The surface that this minibinder covers on its target, a bacterial CASTOR ACT domain-containing protein, is the edge of a β-sheet, flanked on one side by short helical segments and on the other by a loop bearing two tyrosines. The 67-residue binder meets it with a helix and three strands.

Target sequence: MEPVLLQAEYAFVVVDEAVFSTLPLHQIKGFFREKEGITVIIEQQHATALGLMYEGNYRCLTLNVHSSLEAVGLTAAFSNALGDKNISANVVAGYYHDHIFVPSRDAENALKCLEALALSHQEQ

Starting binder sequence: SQAERLKRFREKAPELAEEIRRLIERSGRYTVLEIREQVAGNNFSLAVLVEDKSGKEPDMQLFVAVN

Predicted structure:
Amino acid sequence: MEPVLLQAEYAFVVVDEAVFSTLPLHQIKGFFREKEGITVIIEQQHATALGLMYEGNYRCLTLNVHSSLEAVGLTAAFSNALGDKNISANVVAGYYHDHIFVPSRDAENALKCLEALALSHQEQ
Amino acid sequence: SQAERLKRFREKAPELAEEIRRLIERSGRYTVLEIREQVAGNNFSLAVLVEDKSGKEPDMQLFVAVN
Repeated sequence: MEPVLLQAEYAFVVVDEAVFSTLPLHQIKGFFREKEGITVIIEQQHATALGLMYEGNYRCLTLNVHSSLEAVGLTAAFSNALGDKNISANVVAGYYHDHIFVPSRDAENALKCLEALALSHQEQ
Repeated sequence: SQAERLKRFREKAPELAEEIRRLIERSGRYTVLEIREQVAGNNFSLAVLVEDKSGKEPDMQLFVAVN
């Protein structure tokens, strides 16, 4: 299994239902309901073009292979390893791949962390 | 425990699925074709298959994270 750092920068944007229903869904990666509104995951350039306000920026690490049992244990280990390094991580389970969003400033360190863990998992 | 979280997720999933359908279909442009539960370790989500009724875009899949 090999983590891949996507080139795009992502934003997490909180919108209300009225704004959400105006968004072109093919430009969002996902969303979730919170008490404060709907958090939408979208490429930063699209958020800017749509006039959406956001804080910070994120990069996405995609796990290249999603095996049922190994992916379950490995994703949990990845999340724990990033936490141990004080890297904030948002994990989104996709149909084929898991995705991990980290602050852009931590993206290279997160990639190194996950690559090292993936190699350690293979050697066992 | 993960078993307890999975149980809570599955109990709430039908209500969440209805909310997701309402949100996506509110504009009149999109139709939700299917909603599937996804479980990967401690991460629970709904994978949502959406049709663009305008025909301008192919069917798309969105992820709705829960927790």

At the outset, the binder's third strand pairs with the target's sheet through backbone hydrogen bonds to target F31. The binder's helix lies across target E17, F20, L25 and F31, while its first and second strands reach the target's V91 to D98 stretch.

All structures and effects described here are computed, not measured. Each candidate makes one or more substitutions in the template, meaning the best binder so far, and is compared with it.

M60F likely makes the binder much tighter than the starting template. Position 60, on the third strand, rests against target L25 and H26 with either side chain. Nearby, binder L62 shifts from target L25 to F31. Since position 60 keeps the same partners, the gain plausibly comes from fit: a flat, rigid ring may cover the leucine and histidine better than flexible methionine does. This candidate becomes the template.

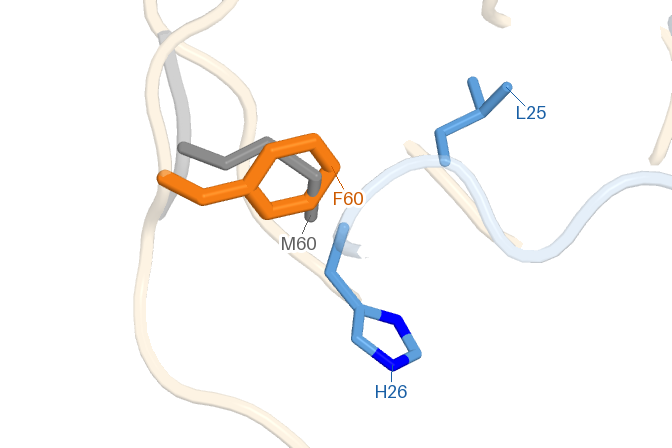
M60F beside target L25 and H26, with the old side chain in gray, the new one in orange and target residues in blue. Each close-up shows one of several predicted models, with close polar atoms joined by dashes; the discussion ignores those that don't recur across predictions.

The predicted outcome of N43W with F63N is a loss of binding. On the second strand, W43 keeps the contact with target V91 and adds S79. On the third, F63 lies among target K29, G30, I41, V92 and F101, whereas asparagine retains only V92 from that group and gives up the backbone pairing with K29. A small polar side chain probably leaves this largely hydrophobic pocket underfilled, although W43 may share the blame.

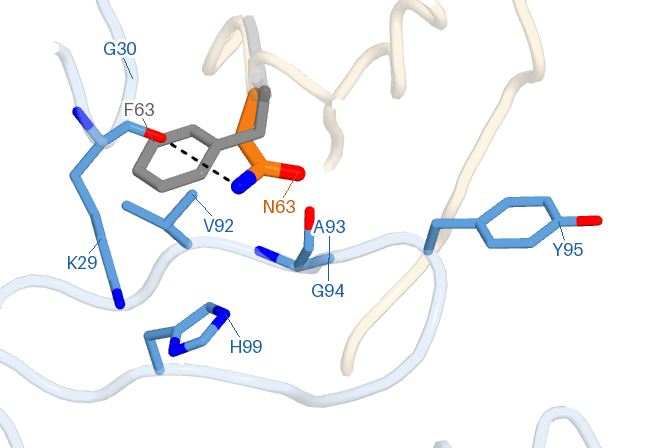
F63N with target K29, G30, V92 and H99 among the surrounding residues.

As for Y30F, Q38F, L62F and F63K together, the binder is expected to hold the target far more loosely. No reliable bound arrangement emerges, so only the template's contacts offer clues. Lysine would bring a charge into the pocket that binder F63 occupies, and Y30F removes the hydroxyl that bonds to the backbone of target L25. Either could be costly, but neither is tested alone.

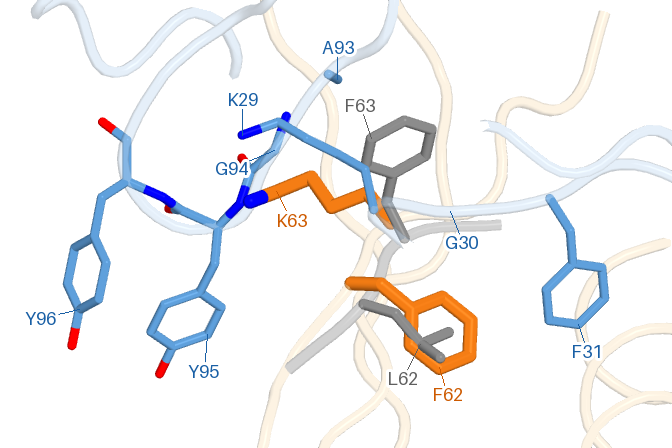
F63K and L62F laid onto the template's pose, near target K29 to F31 and A93 to Y96.

With Q38L, the binder likely ranks alongside the template. On the first strand, glutamine lies against target A93, G94 and Y95. Leucine keeps G94 and Y95, but both it and binder A40 lose touch with target A93. Extra hydrophobicity seems to buy nothing against this loop, and the template keeps Q38.

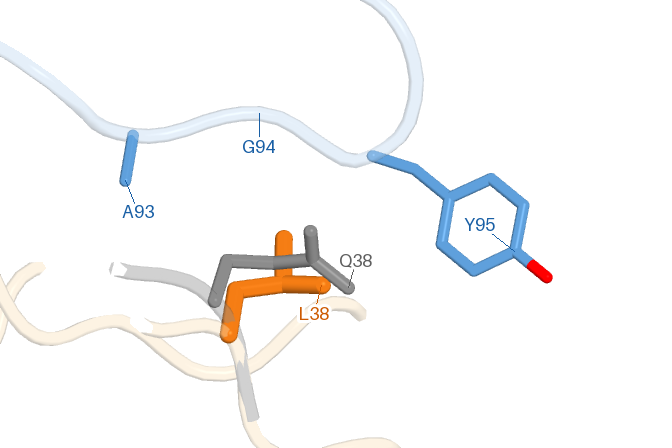
Q38L next to target A93, G94 and Y95.

If the binder takes on L23Y, R36E, A40L and F60V, its engagement with the target will likely be severely impaired. The candidate cannot be placed on the target with confidence. In the template, helix residue L23 fits among target E17, F20 and I38, where tyrosine may be too large. R36E reverses the charge of a side chain that hydrogen bonds to target Y95, and F60V removes the ring from target L25 and H26, so several causes are possible.

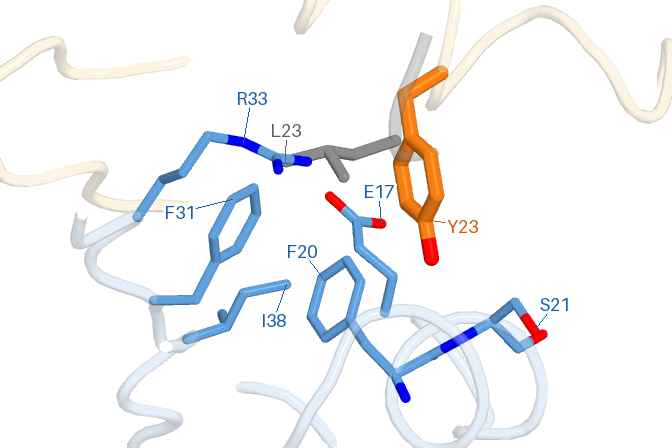
L23Y amid target E17, F20, F31 and I38.

The candidate carrying E19Y, S27Q, Y30F and F60Q is predicted to bind much less strongly than the template, and its position on the target is uncertain. It forfeits binder E19's salt bridge to target R33, the hydroxyl of binder Y30 and the aromatic ring at position 60. The last two both sit against target L25, so that patch may suffer twice.

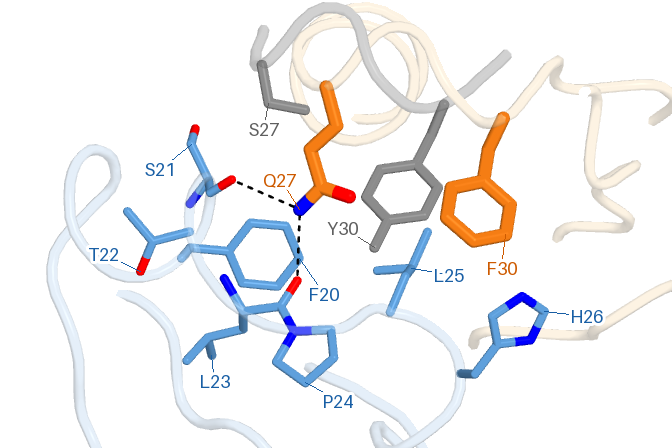
Y30F and S27Q along the target stretch from F20 to H26.

Q61P with A65P likely makes a tighter binder than the template. Both sit on the third strand. P61 keeps the contact with target Y95 and adds Y96. P65, having no amide hydrogen, loses the backbone bond to target F31, but stays against F32 and gains V92. Binder E34 and L49 also come to rest on target Y95, with E34 forming a hydrogen bond. Better packing and a stiffer backbone may outweigh the lost bond, though each proline's share is unknown. Both enter the template.

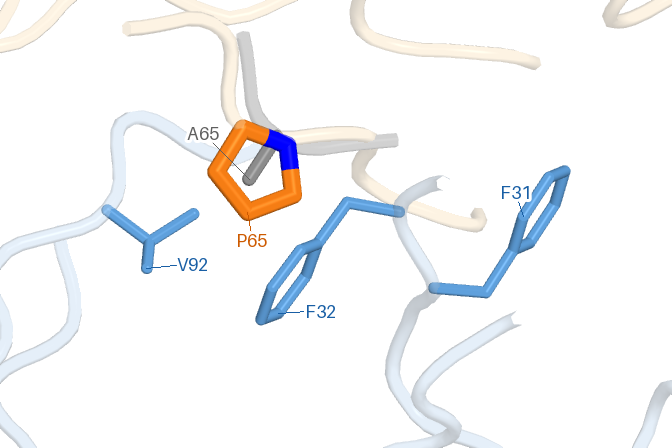
A65P beside target F31, F32 and V92.

The computed outcome of R22M with F63W is weaker binding. On the helix, R22 forms a salt bridge with target E17, while methionine finds no lasting partner. W63 preserves the backbone pairing and still touches target I41 and V92, but no longer packs against K29, G30, G94, H99 or F101. Binder A40 and N43 lose contacts too. Tryptophan may be too bulky to seat in the pocket, though the missing salt bridge could also matter.

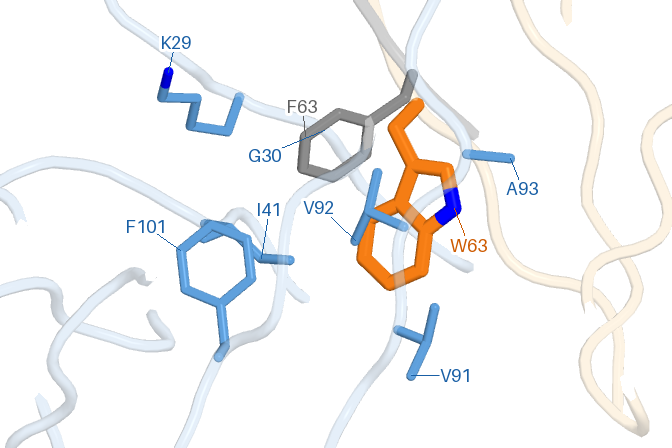
F63W with target K29, G30, I41, V92 and F101.

With R22V, L23F, Q38V and V48K, the binder is expected to grip the target far more loosely, and no dependable complex is predicted. R22V removes the salt bridge to target E17, and L23F may crowd target F20 and I38. Valine shortens the reach of position 38 toward target A93, while V48K puts a charge at a second-strand site that only grazes target Y95. The effects cannot be separated.

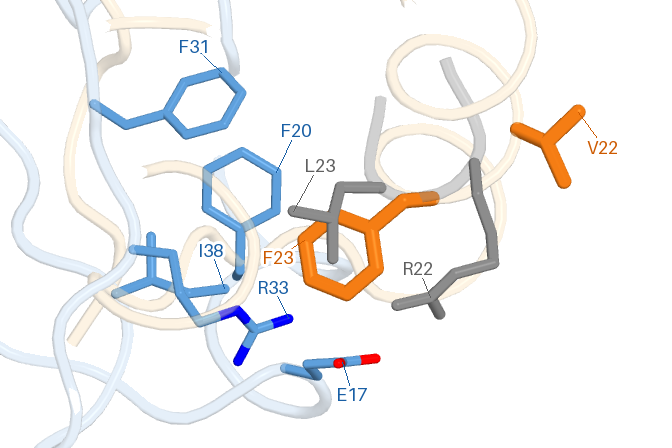
L23F and R22V superimposed on the template's pose, near target E17, F20, R33 and I38.

With Q2F, Q38R, N42D and A47G, the binder likely ranks above the template. Positions 2 and 42 make no persistent target contact before or after, and glycine at 47 only brushes the target Y95 that alanine rested on. The clearest new chemistry is at 38. Where glutamine simply touches target S67 and A93, arginine lies along A93 and G94, hydrogen bonds to the backbone of G94 and Y95, and forms a salt bridge with D98. That makes R38 the probable contributor, although it is not isolated. All four substitutions are carried forward.

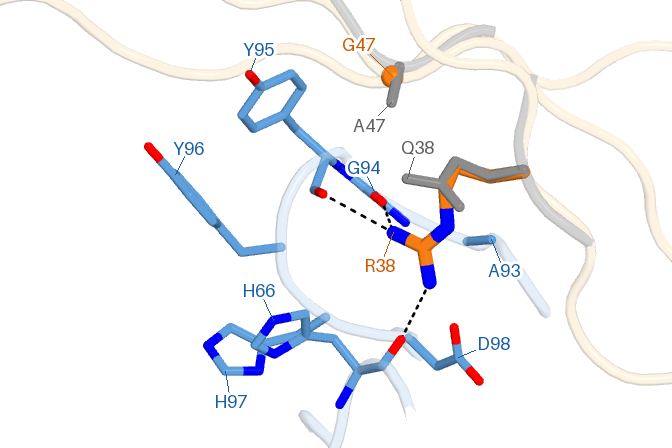
Q38R and A47G beside the target stretch from A93 to D98.

If the binder takes on L62W, its engagement will likely be greatly impaired. Leucine, on the third strand, sits against target I28 and F31. Tryptophan also reaches target F20, L25, K29 and G30 and hydrogen bonds to the backbone of L25 and I28, so its own contacts do not explain the loss. One clue is that target F31 loses binder I24 and meets binder L23 instead, suggesting that the large ring disturbs how the helix sits.

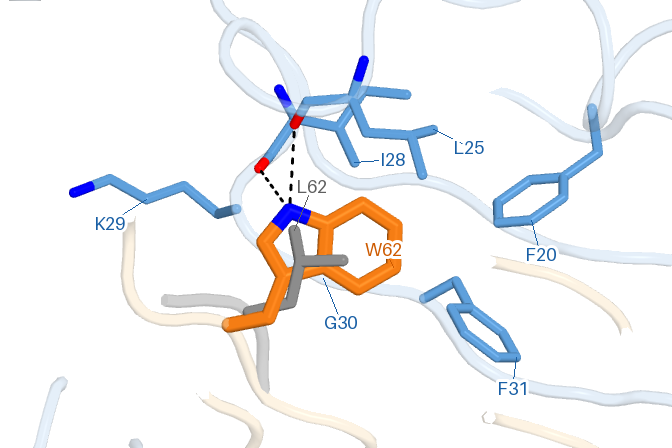
L62W among target F20, L25 and I28 to F31.

The candidate with G47Y and P61W is predicted to bind less strongly than the template. Y47 settles against target G94 and Y95, but W61 leaves Y95 and Y96 and merely skims target K29. Binder E34 and L49 also let go of target Y95. The contacts that arrived with the prolines around this tyrosine are undone, and the new ring at 47 apparently does not compensate.

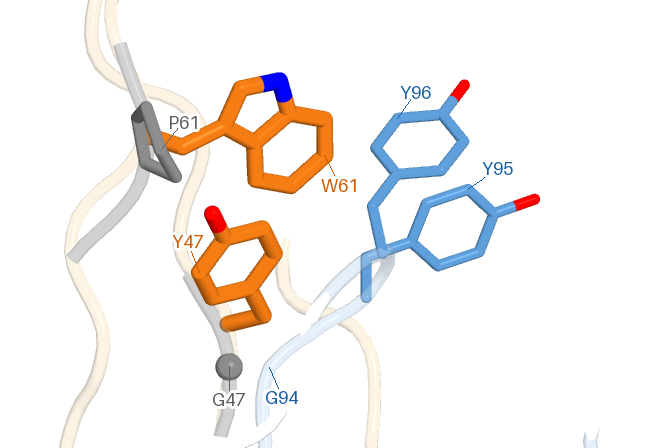
P61W and G47Y with target G94, Y95 and Y96.

N43I, F60K, L62I and F63L together likely make the binder looser. I43 still meets target V91, K60 keeps target L25 and H26 while adding a hydrogen bond to the backbone of I28, and I62 trades target I28 for G30. L63 holds the strand pairing but loses target G30, I41 and G94. Incomplete filling of that pocket and the missing ring at 60 are both reasonable explanations.

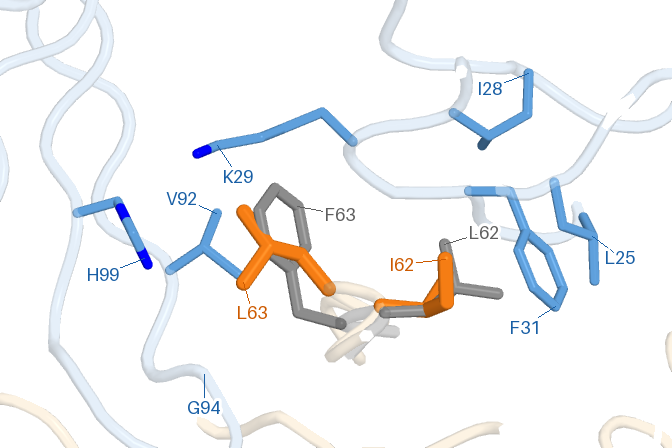
F63L and L62I near target I28, K29, F31, V92 and H99.

The predicted outcome of I24H is a large loss of binding, with no trustworthy placement on the target. In the template, I24 points from the helix onto target L25 and F31. Histidine is more polar and differently shaped, and probably cannot fit this hydrophobic seam. Because the substitution comes alone, the loss can be traced to this position.

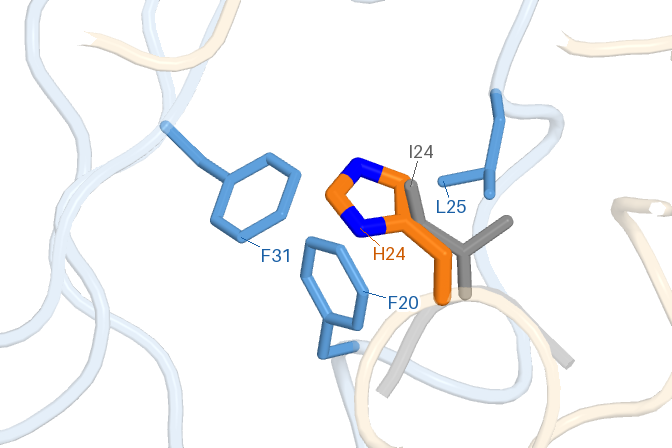
I24H overlaid on the template's pose, with target F20, L25 and F31.

As for R29K, R38Q, E51R and F60M, the modelled binder holds the target more loosely. Positions 29 and 51 have little or no contact with it. Q38 touches only target A93, giving up the bonds to the loop backbone and D98, while M60 remains against target L25 and H26. A new hydrogen bond from binder D52 to target H26 does not rescue the candidate. Restoring the starting residues at 38 and 60 is the likeliest cause.

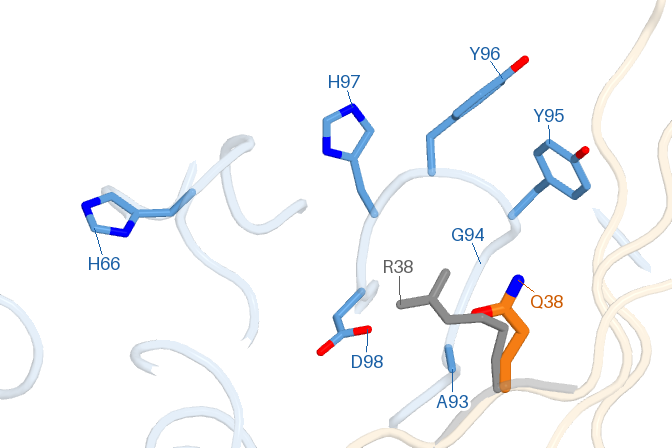
R38Q facing target A93, G94, Y95 and D98.

With N43Y, S45W, E57H and L62N, the binder likely ranks far below the template, and how it would sit on the target is unresolved. L62N places a polar amide where leucine meets target I28 and F31. S45W replaces a small side chain, bonded to the backbone of target A93, with a very large one. Both are plausible causes, though the other two substitutions cannot be excluded.

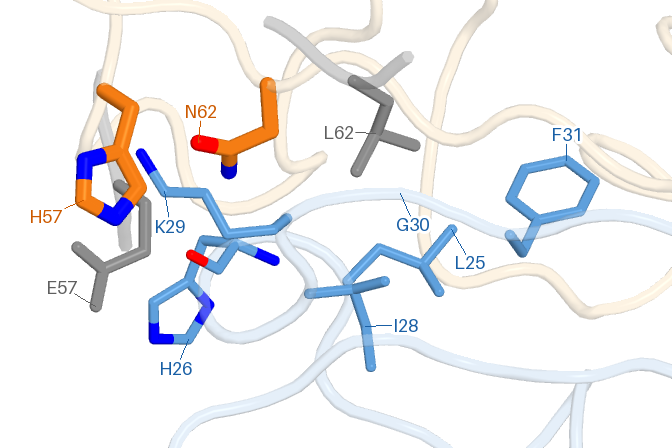
L62N and E57H laid onto the template's pose, near target L25, H26, I28 and F31.

If the binder takes on R29A, R38G, A40M and P65V, its engagement will likely be impaired. M40 extends to target T75, V91, V92 and I100, and V65 restores the backbone bond to target F31. However, G38 abandons the arginine's polar bonds, A29 loses a faint touch on target H26, and binder I20, R26 and L62 lose packing. The new contacts seem not to repay these losses, and the template stands.

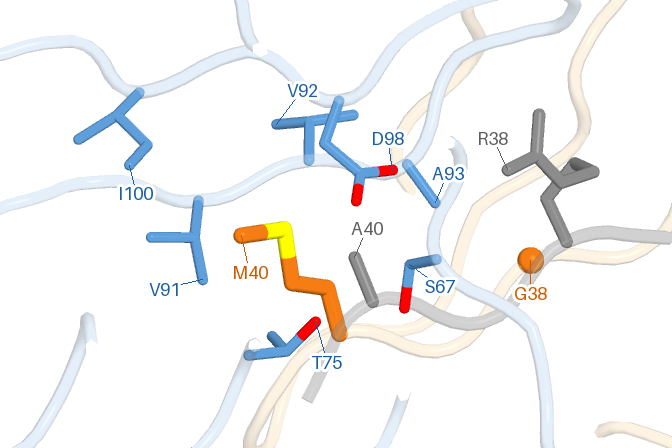
A40M and R38G with target T75, V91, V92, A93, D98 and I100.

The best design overall carries Q2F, Q38R, N42D, A47G, M60F, Q61P and A65P. It is predicted to bind far better than the starting binder, through a confidently modelled interface.

Final binder sequence: SFAERLKRFREKAPELAEEIRRLIERSGRYTVLEIRERVAGDNFSLGVLVEDKSGKEPDFPLFVPVN

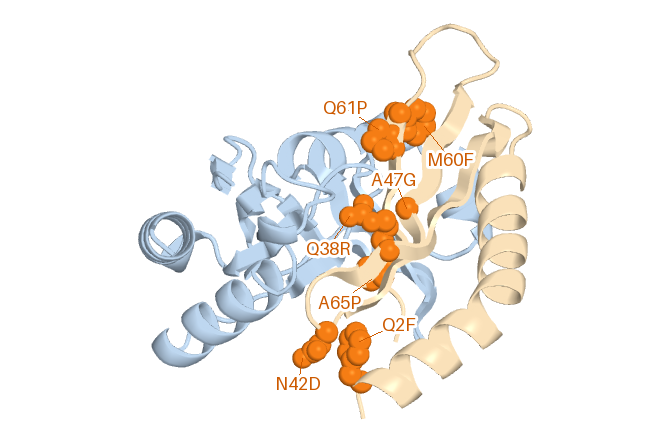
The whole final complex, with the target in pale blue, the binder in pale orange and side chains that differ from the start as orange spheres.

Against this target, the predictions favor a strand that pairs with the backbone of target K29 and F31 and places phenylalanine at binder position 63, in the pocket lined by target I41, V92, H99 and F101. Every candidate with asparagine, lysine, leucine or tryptophan there fares worse, though always in company with other substitutions. The firmest evidence concerns the patch around target L25, H26 and F31, where single substitutions favor phenylalanine over methionine at binder position 60, leucine over tryptophan at 62 and isoleucine over histidine at 24.

Around the target's tyrosine loop, the predictions favor arginine at binder position 38, reaching the loop backbone and target D98, with binder E34, R36 and L49 gathered on target Y95. Prolines at binder positions 61 and 65 are favored as a pair. On less direct evidence, binder L23, the hydroxyl of binder Y30 and the salt bridges to target E17 and R33 are worth keeping. The things to avoid are polar side chains in the hydrophobic center and bulk added just to touch more of the target, since a side chain can gain contacts while predicted binding falls.